# Designing an antibody Fv against a bacterial cold shock domain-containing protein

The target is a bacterial cold shock domain-containing protein with this sequence: MRRKTGRWHKEQSSSSAPAGGYGFINPAQGGEDVFVHYSVIQADGFRTLKEGDRVEYSVVETPKGYQAKDVVVLN

The starting Fv, numbered sequentially along each chain, is: VH: QVQLQQSGADLVRPGASVKLSCTASGFTITRLYIHWVKQRPEQGLEWIGRIFPLKGSAKYAPKFQDKATLTADTSSNTAYLQLSSLTSEDTAVYYCGRGTTIDSWGQGTTLTVSS VL: DIVMTQSQKLMSTSVGDRVSITCKASQIVDIIVAWYQQKPGQSPKPLIYLADTRNTGVPDRFTGSGSGTDFTLTINNVQSDDLADYFCLQGFNYPFTFGAGTKLELK

All structures and effects on binding are computed rather than measured, so they may be mistaken.

## The heavy-chain loops at target Gln42 and Lys69

Trial 1 introduces heavy T30R/R31T/F52L and is predicted to be strongly beneficial. Heavy Arg31, in CDR-H1, forms a salt bridge with target Glu56. The shorter threonine hydrogen-bonds to Glu56 instead, keeps the backbone bond to target Gln42 and adds bonds to target Arg3. Heavy Leu52 makes lighter contact than the phenylalanine, while heavy position 30 has no lasting contact before or after. Heavy Arg50 gains a salt bridge with target Asp44. Smaller side chains may let the loops settle closer, although no substitution can be credited alone. This variant becomes the parent sequence.

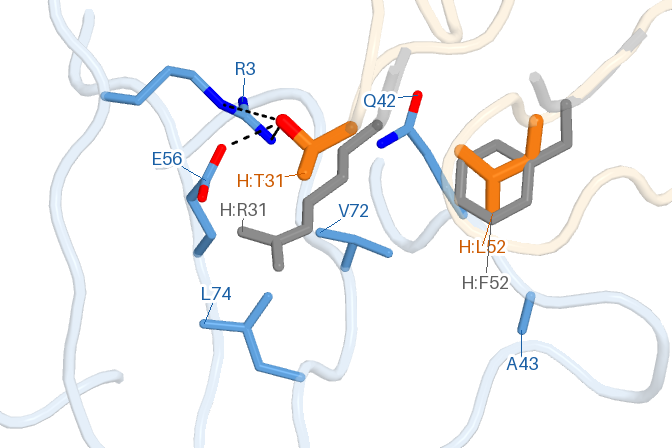
Heavy R31T/F52L is shown with target Arg3, Gln42, Glu56 and Val72, with old side chains in gray, new ones in orange and target residues in blue. Each close-up shows one of several predicted models, with close polar atoms joined by dashes; only those that persist from model to model count as bonds in the text.

Trial 2 adds heavy A58I/T101D and light I32V, and the variant is predicted to bind more tightly. In CDR-H3, heavy Asp101 replaces a hydrogen bond to target Lys69 with a salt bridge, perhaps outweighing its proximity to the like charge of target Asp70. Light Val32 preserves packing against target Ser39, and heavy Ile58 makes no stable contact. Heavy Lys55 also gains a hydrogen bond to the backbone of target Val73. All three substitutions enter the parent sequence.

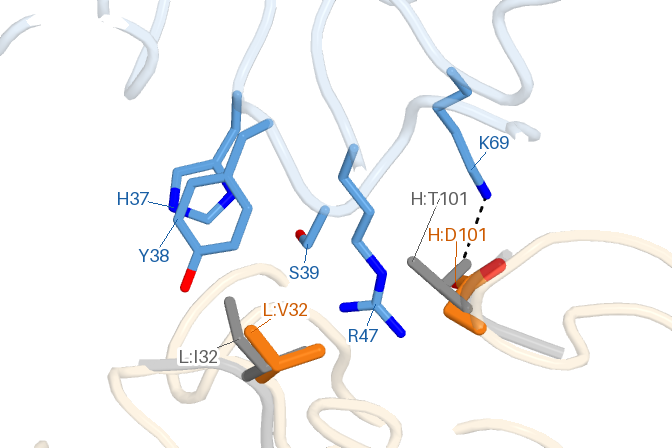
Light I32V and heavy T101D are shown with target Tyr38, Ser39 and Lys69.

## Around target Asp70 and the His37–Ser39 patch

In trial 3, heavy G26H/G99R with light F96Y is predicted to be strongly deleterious. Heavy Gly99, in CDR-H3, only grazes target Gln42 and Asp70. Arginine forms a salt bridge with Asp70 but brings positive charge near target Arg3 and Lys69, and neighbouring heavy Thr100 loses its packing against target Val40. Crowding or repulsion may outweigh the new bridge. The other new side chains make no lasting contact, and the parent sequence is retained.

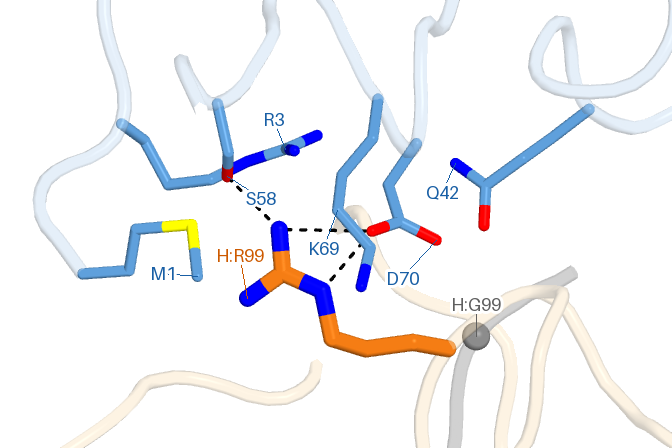
Heavy G99R is shown with target Arg3, Lys69 and Asp70.

Trial 4, heavy L32F/S57L with light F92L, is predicted to be neutral. Heavy Phe32 lies against target Arg3 and Asp70 as the leucine does, and light Leu92 maintains the CDR-L3 contact with target Tyr38. Heavy Leu57 meets target Asp44 more fully than serine, without evident net benefit. The hydrophobic exchanges appear tolerated, but none is carried forward.

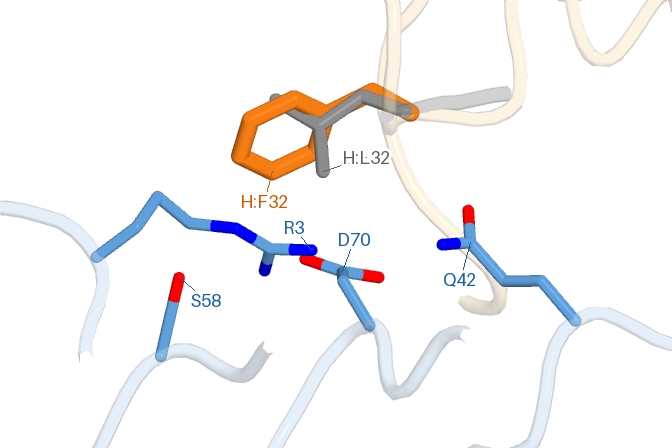
Heavy L32F is shown with target Arg3, Ser58 and Asp70.

With light V29I/V32A/G91T, the trial 5 variant is predicted to bind more weakly. Shortening light Val32 to alanine removes most of its packing against target Ser39, which light Thr91 only brushes. Light Ile29 does not engage the target. Light Asp30 abandons target Tyr38 for a hydrogen bond to His37, suggesting that CDR-L1 sits less well on this patch. The substitutions are discarded.

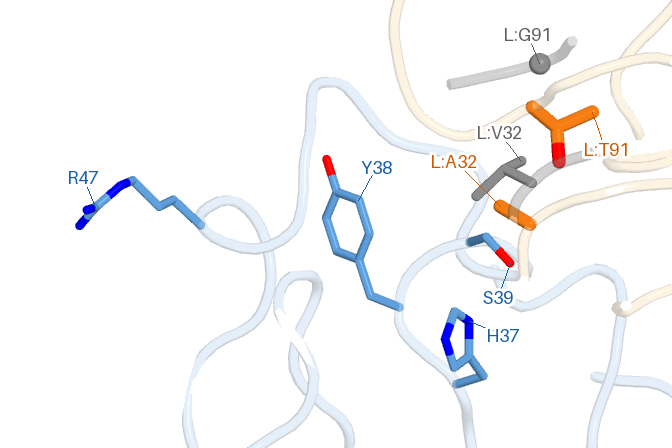
Light V32A/G91T is shown with target His37, Tyr38 and Ser39.

Trial 6 combines heavy L32E with light I31H/G91Y, and much weaker binding is predicted. Heavy Leu32 rests against oppositely charged target residues, so a glutamate that pairs with Arg3 also approaches Asp70. Its neighbours, heavy Thr31 and Tyr33, lose their backbone hydrogen bonds to target Gln42, a plausible source of the penalty. Light His31 keeps contact with target His37, while bulky light Tyr91 skims target Ser39 and Ala43 and could also disturb the fit. The parent sequence stands.

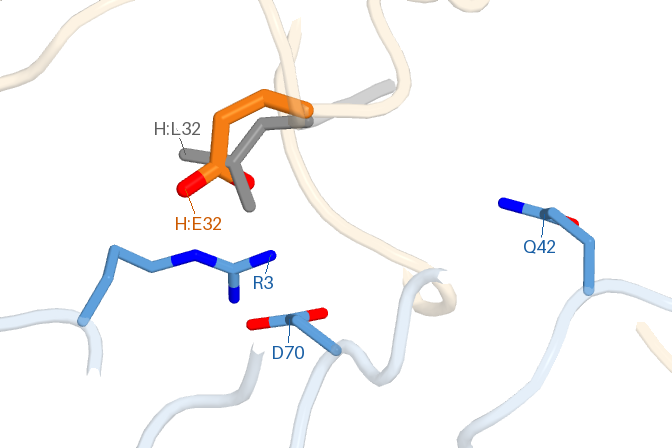
Heavy L32E is shown with target Arg3, Gln42 and Asp70.

Heavy G26A/G99T with light L50G, in trial 7, is predicted to be deleterious. Heavy Thr99 packs against target Asp70, but heavy Thr100 again loses target Val40. Because threonine is uncharged, the recurrence points toward a shortage of space at heavy position 99. Light Gly50 also forfeits the leucine's contact with target His37, and heavy Ala26 loses a marginal contact with target Met1. None is kept.

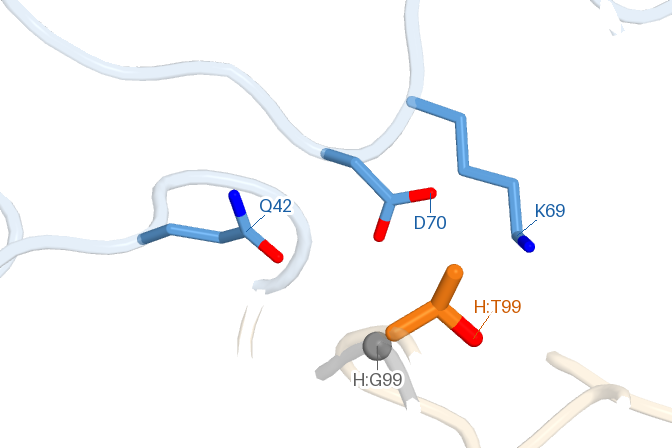
Heavy G99T is shown with target Gln42, Lys69 and Asp70.

Trial 8 makes heavy G26M/L32Y and light F92Q, with a neutral predicted effect. Heavy Tyr32 retains packing against target Arg3 and Asp70 and adds a hydrogen bond to target Ser58. Light Gln92 trades packing for a hydrogen bond to target Tyr38, and heavy Met26 has no stable partner. The new bonds may merely repay the cost of removing water from polar groups. The parent sequence is unchanged.

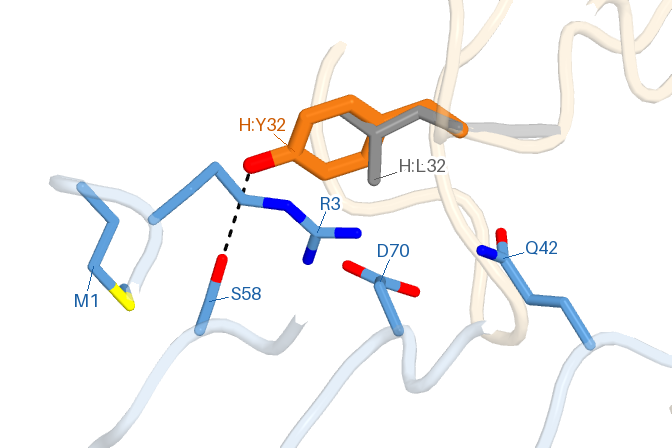
Heavy L32Y is shown with target Arg3, Ser58 and Asp70.

In trial 9, heavy G99I with light Y49S/F96G is predicted to bind much more weakly and is not adopted. No reliable bound arrangement emerges, so only the parent's contacts can guide interpretation. Isoleucine puts a branched side chain beside target Asp70, while serine removes the ring of light Tyr49, a framework residue that lies against target Lys69. Light Phe96 has no steady hold on the target, although glycine there might loosen CDR-L3.

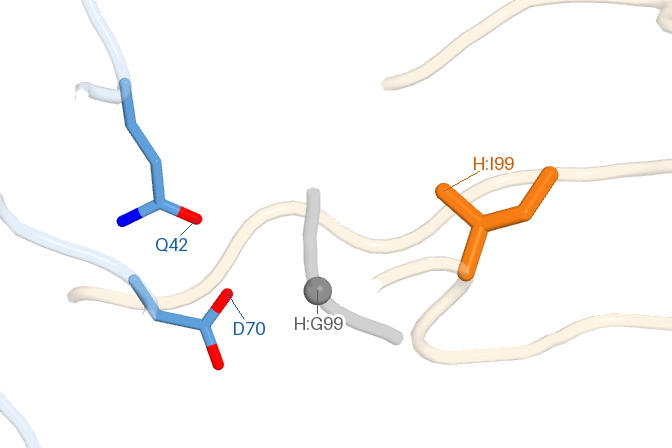
Heavy G99I is overlaid on the parent's pose, with target Gln42 and Asp70.

## CDR-H1 and the contacts with target Lys69

Trial 10, heavy T31N/K59F with light L50T, is predicted to be strongly deleterious. Heavy Asn31 keeps the contacts with target Gln42, Glu56 and Val72 but loses the backbone bond to Arg3. Light Thr50 gives up target His37, heavy Phe59 loses a faint contact with target Asp44, and heavy Lys55 releases target Val73. These scattered losses may add up, and the parent sequence is kept.

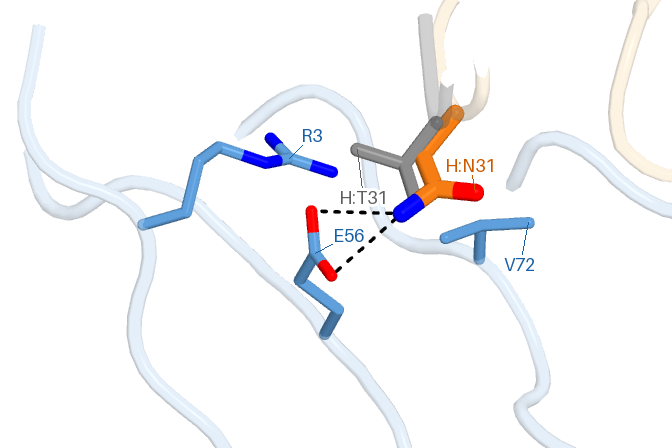
Heavy T31N is shown with target Arg3, Glu56 and Val72.

For heavy D101S with light N55H/G91T, trial 11 predicts essentially unchanged binding. Heavy Ser101 loses the salt bridge to target Lys69 and, like light His55, only grazes that residue. Light Thr91 makes no stable contact. The bridge thus seems dispensable here, possibly because heavy Asp103 also pairs with Lys69. These substitutions are set aside.

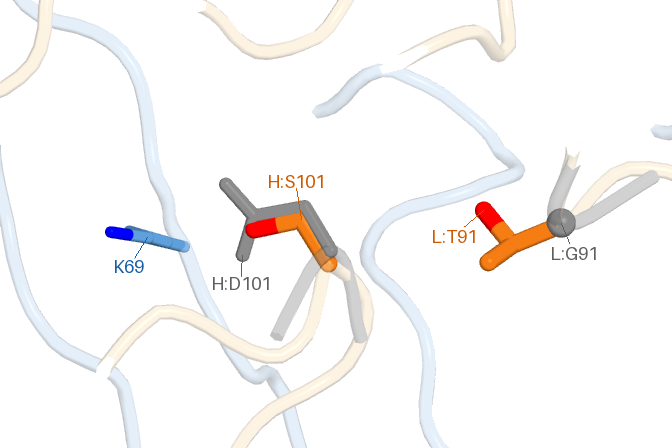
Heavy D101S and light G91T are shown with target Lys69.

Trial 12 introduces heavy T31L/Y33P/D101Q, which is predicted to be highly deleterious. The complex cannot be modelled with confidence. In the parent sequence, heavy Thr31 and Tyr33 bond to target Gln42 through their backbones, and proline, which lacks an amide hydrogen and restricts the backbone, could disrupt this arrangement. Leucine also cannot reproduce the threonine's bond to target Glu56, nor glutamine the salt bridge to target Lys69. The variant is dropped.

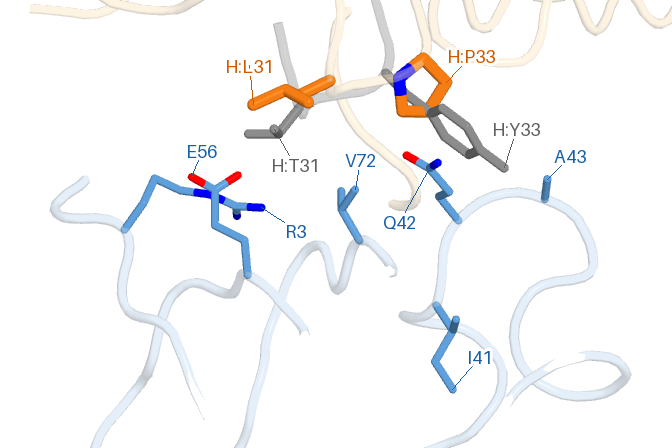
Heavy T31L/Y33P is overlaid on the parent's pose, with target Arg3, Gln42, Ala43 and Glu56.

The trial 13 variant, heavy Y33H with light Y49M/F92V, is predicted to bind more weakly. Heavy His33 preserves the contacts with target Gln42 but lacks the tyrosine's hydrogen bond to the backbone of target Ala43. Light Met49 and Val92 scarcely reach target Lys69 and Tyr38, respectively, where the aromatic rings pack. Any of these losses could contribute, and the parent sequence remains.

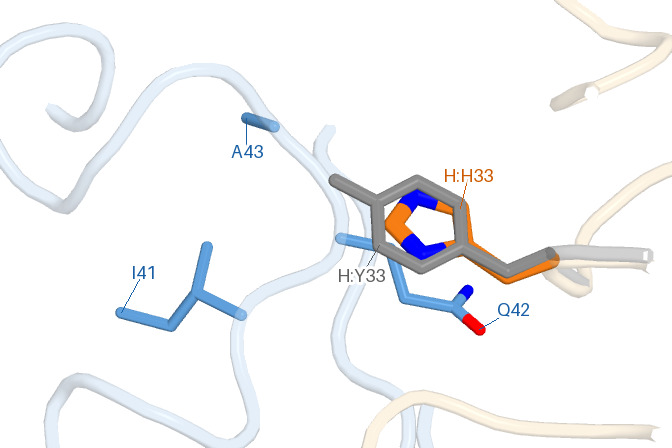
Heavy Y33H is shown with target Ile41, Gln42 and Ala43.

## CDR-L3, CDR-L2 and CDR-H2

In trial 14, heavy R30E with light F92V/F96K is predicted to be neutral and is not carried forward. Neither heavy Glu30 nor light Lys96 steadily contacts the target. Light Val92 again loses most of its contact with target Tyr38, suggesting that the tyrosine replacements matter more in trial 13. However, a new salt bridge between light Asp52 and target Lys64 could mask a cost here.

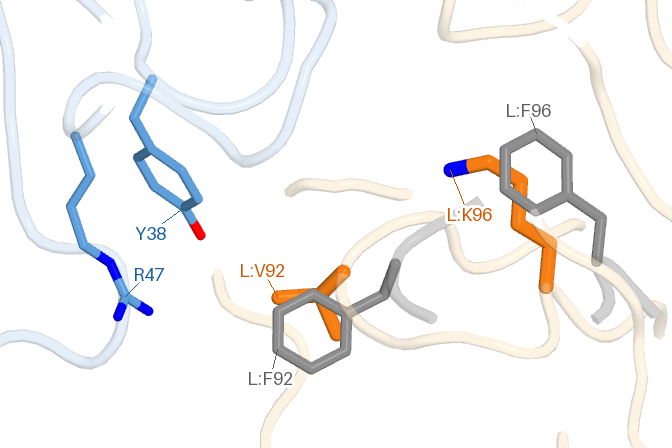
Light F92V/F96K is shown with target Tyr38 and Arg47.

Trial 15 makes light L50M/G91T/F96L, which is predicted to be beneficial. Light Met50, in CDR-L2, packs against target His37 as leucine does, while light positions 91 and 96 have no lasting target contact before or after. Flexible methionine may fit the histidine ring better, but the contacts do not explain the gain. The variant becomes the parent sequence.

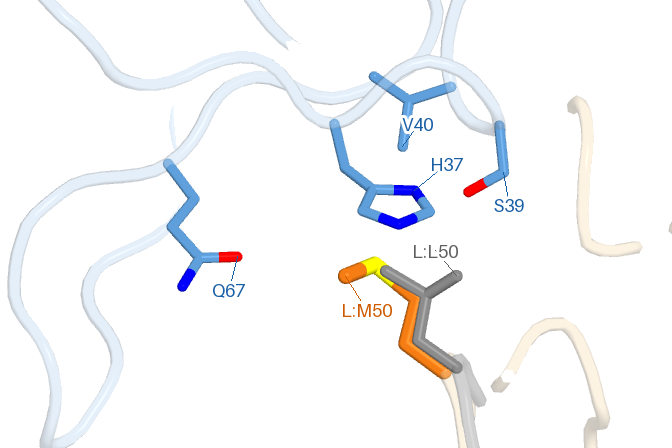
Light L50M is shown with target His37, Ser39, Val40 and Gln67.

With heavy L52H/K55F/G99R, the trial 16 variant is predicted to bind far more weakly. It yields no dependable model of the complex. Histidine puts a polar ring where heavy Leu52 meets target Gln42 and Val72, and phenylalanine cannot supply the lysine's hydrogen bond to target Val73. Arginine at heavy position 99 may again crowd CDR-H3. The substitutions are rejected.

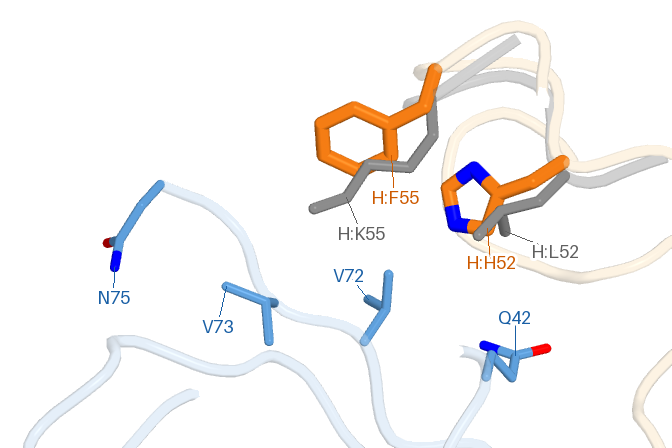
Heavy L52H/K55F is overlaid on the parent's pose, with target Gln42, Val72 and Val73.

## The whole interface

The best design comes from trial 15 and is predicted to bind much more tightly than the starting Fv. It carries heavy T30R/R31T/F52L/A58I/T101D and light I32V/L50M/G91T/F96L.

Its sequence is: VH: QVQLQQSGADLVRPGASVKLSCTASGFTIRTLYIHWVKQRPEQGLEWIGRILPLKGSIKYAPKFQDKATLTADTSSNTAYLQLSSLTSEDTAVYYCGRGTDIDSWGQGTTLTVSS VL: DIVMTQSQKLMSTSVGDRVSITCKASQIVDIVVAWYQQKPGQSPKPLIYMADTRNTGVPDRFTGSGSGTDFTLTINNVQSDDLADYFCLQTFNYPLTFGAGTKLELK

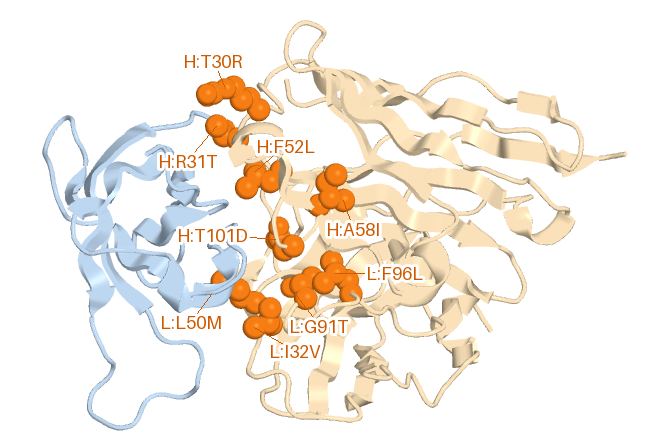
The final complex is shown with the target in pale blue, the binder in pale orange and side chains that differ from the start as orange spheres.

Because the substitutions come in groups, preferences at single positions are inferences. The predictions favor a CDR-H1 whose backbone bonds to target Gln42, with a small, polar threonine at heavy 31 facing target Glu56 and a tyrosine at heavy 33 reaching target Ala43. Between them, heavy 32 suits an uncharged leucine, phenylalanine or tyrosine. In CDR-H2, heavy Leu52 supplies packing, while basic heavy Arg50 and Lys55 engage target Asp44 and the Val73 backbone. In CDR-H3, the favored arrangement is heavy Gly99 beside Thr100, which bonds to target Asp70, with acidic character at heavy 101 or 103 toward target Lys69.

On the light chain, the predictions favor Tyr49 against target Lys69 and hydrophobic Ile31, Val32 and Met50 over the target's His37–Ser39 patch, with light Asp30 bonding to target Tyr38. Light 92 is more permissive. They disfavor a side chain at heavy 99, negative charge at heavy 32, proline at heavy 33 and small residues at light 32 or 50. Above all, they favor keeping the existing backbone bonds and packing over adding a salt bridge that disturbs them.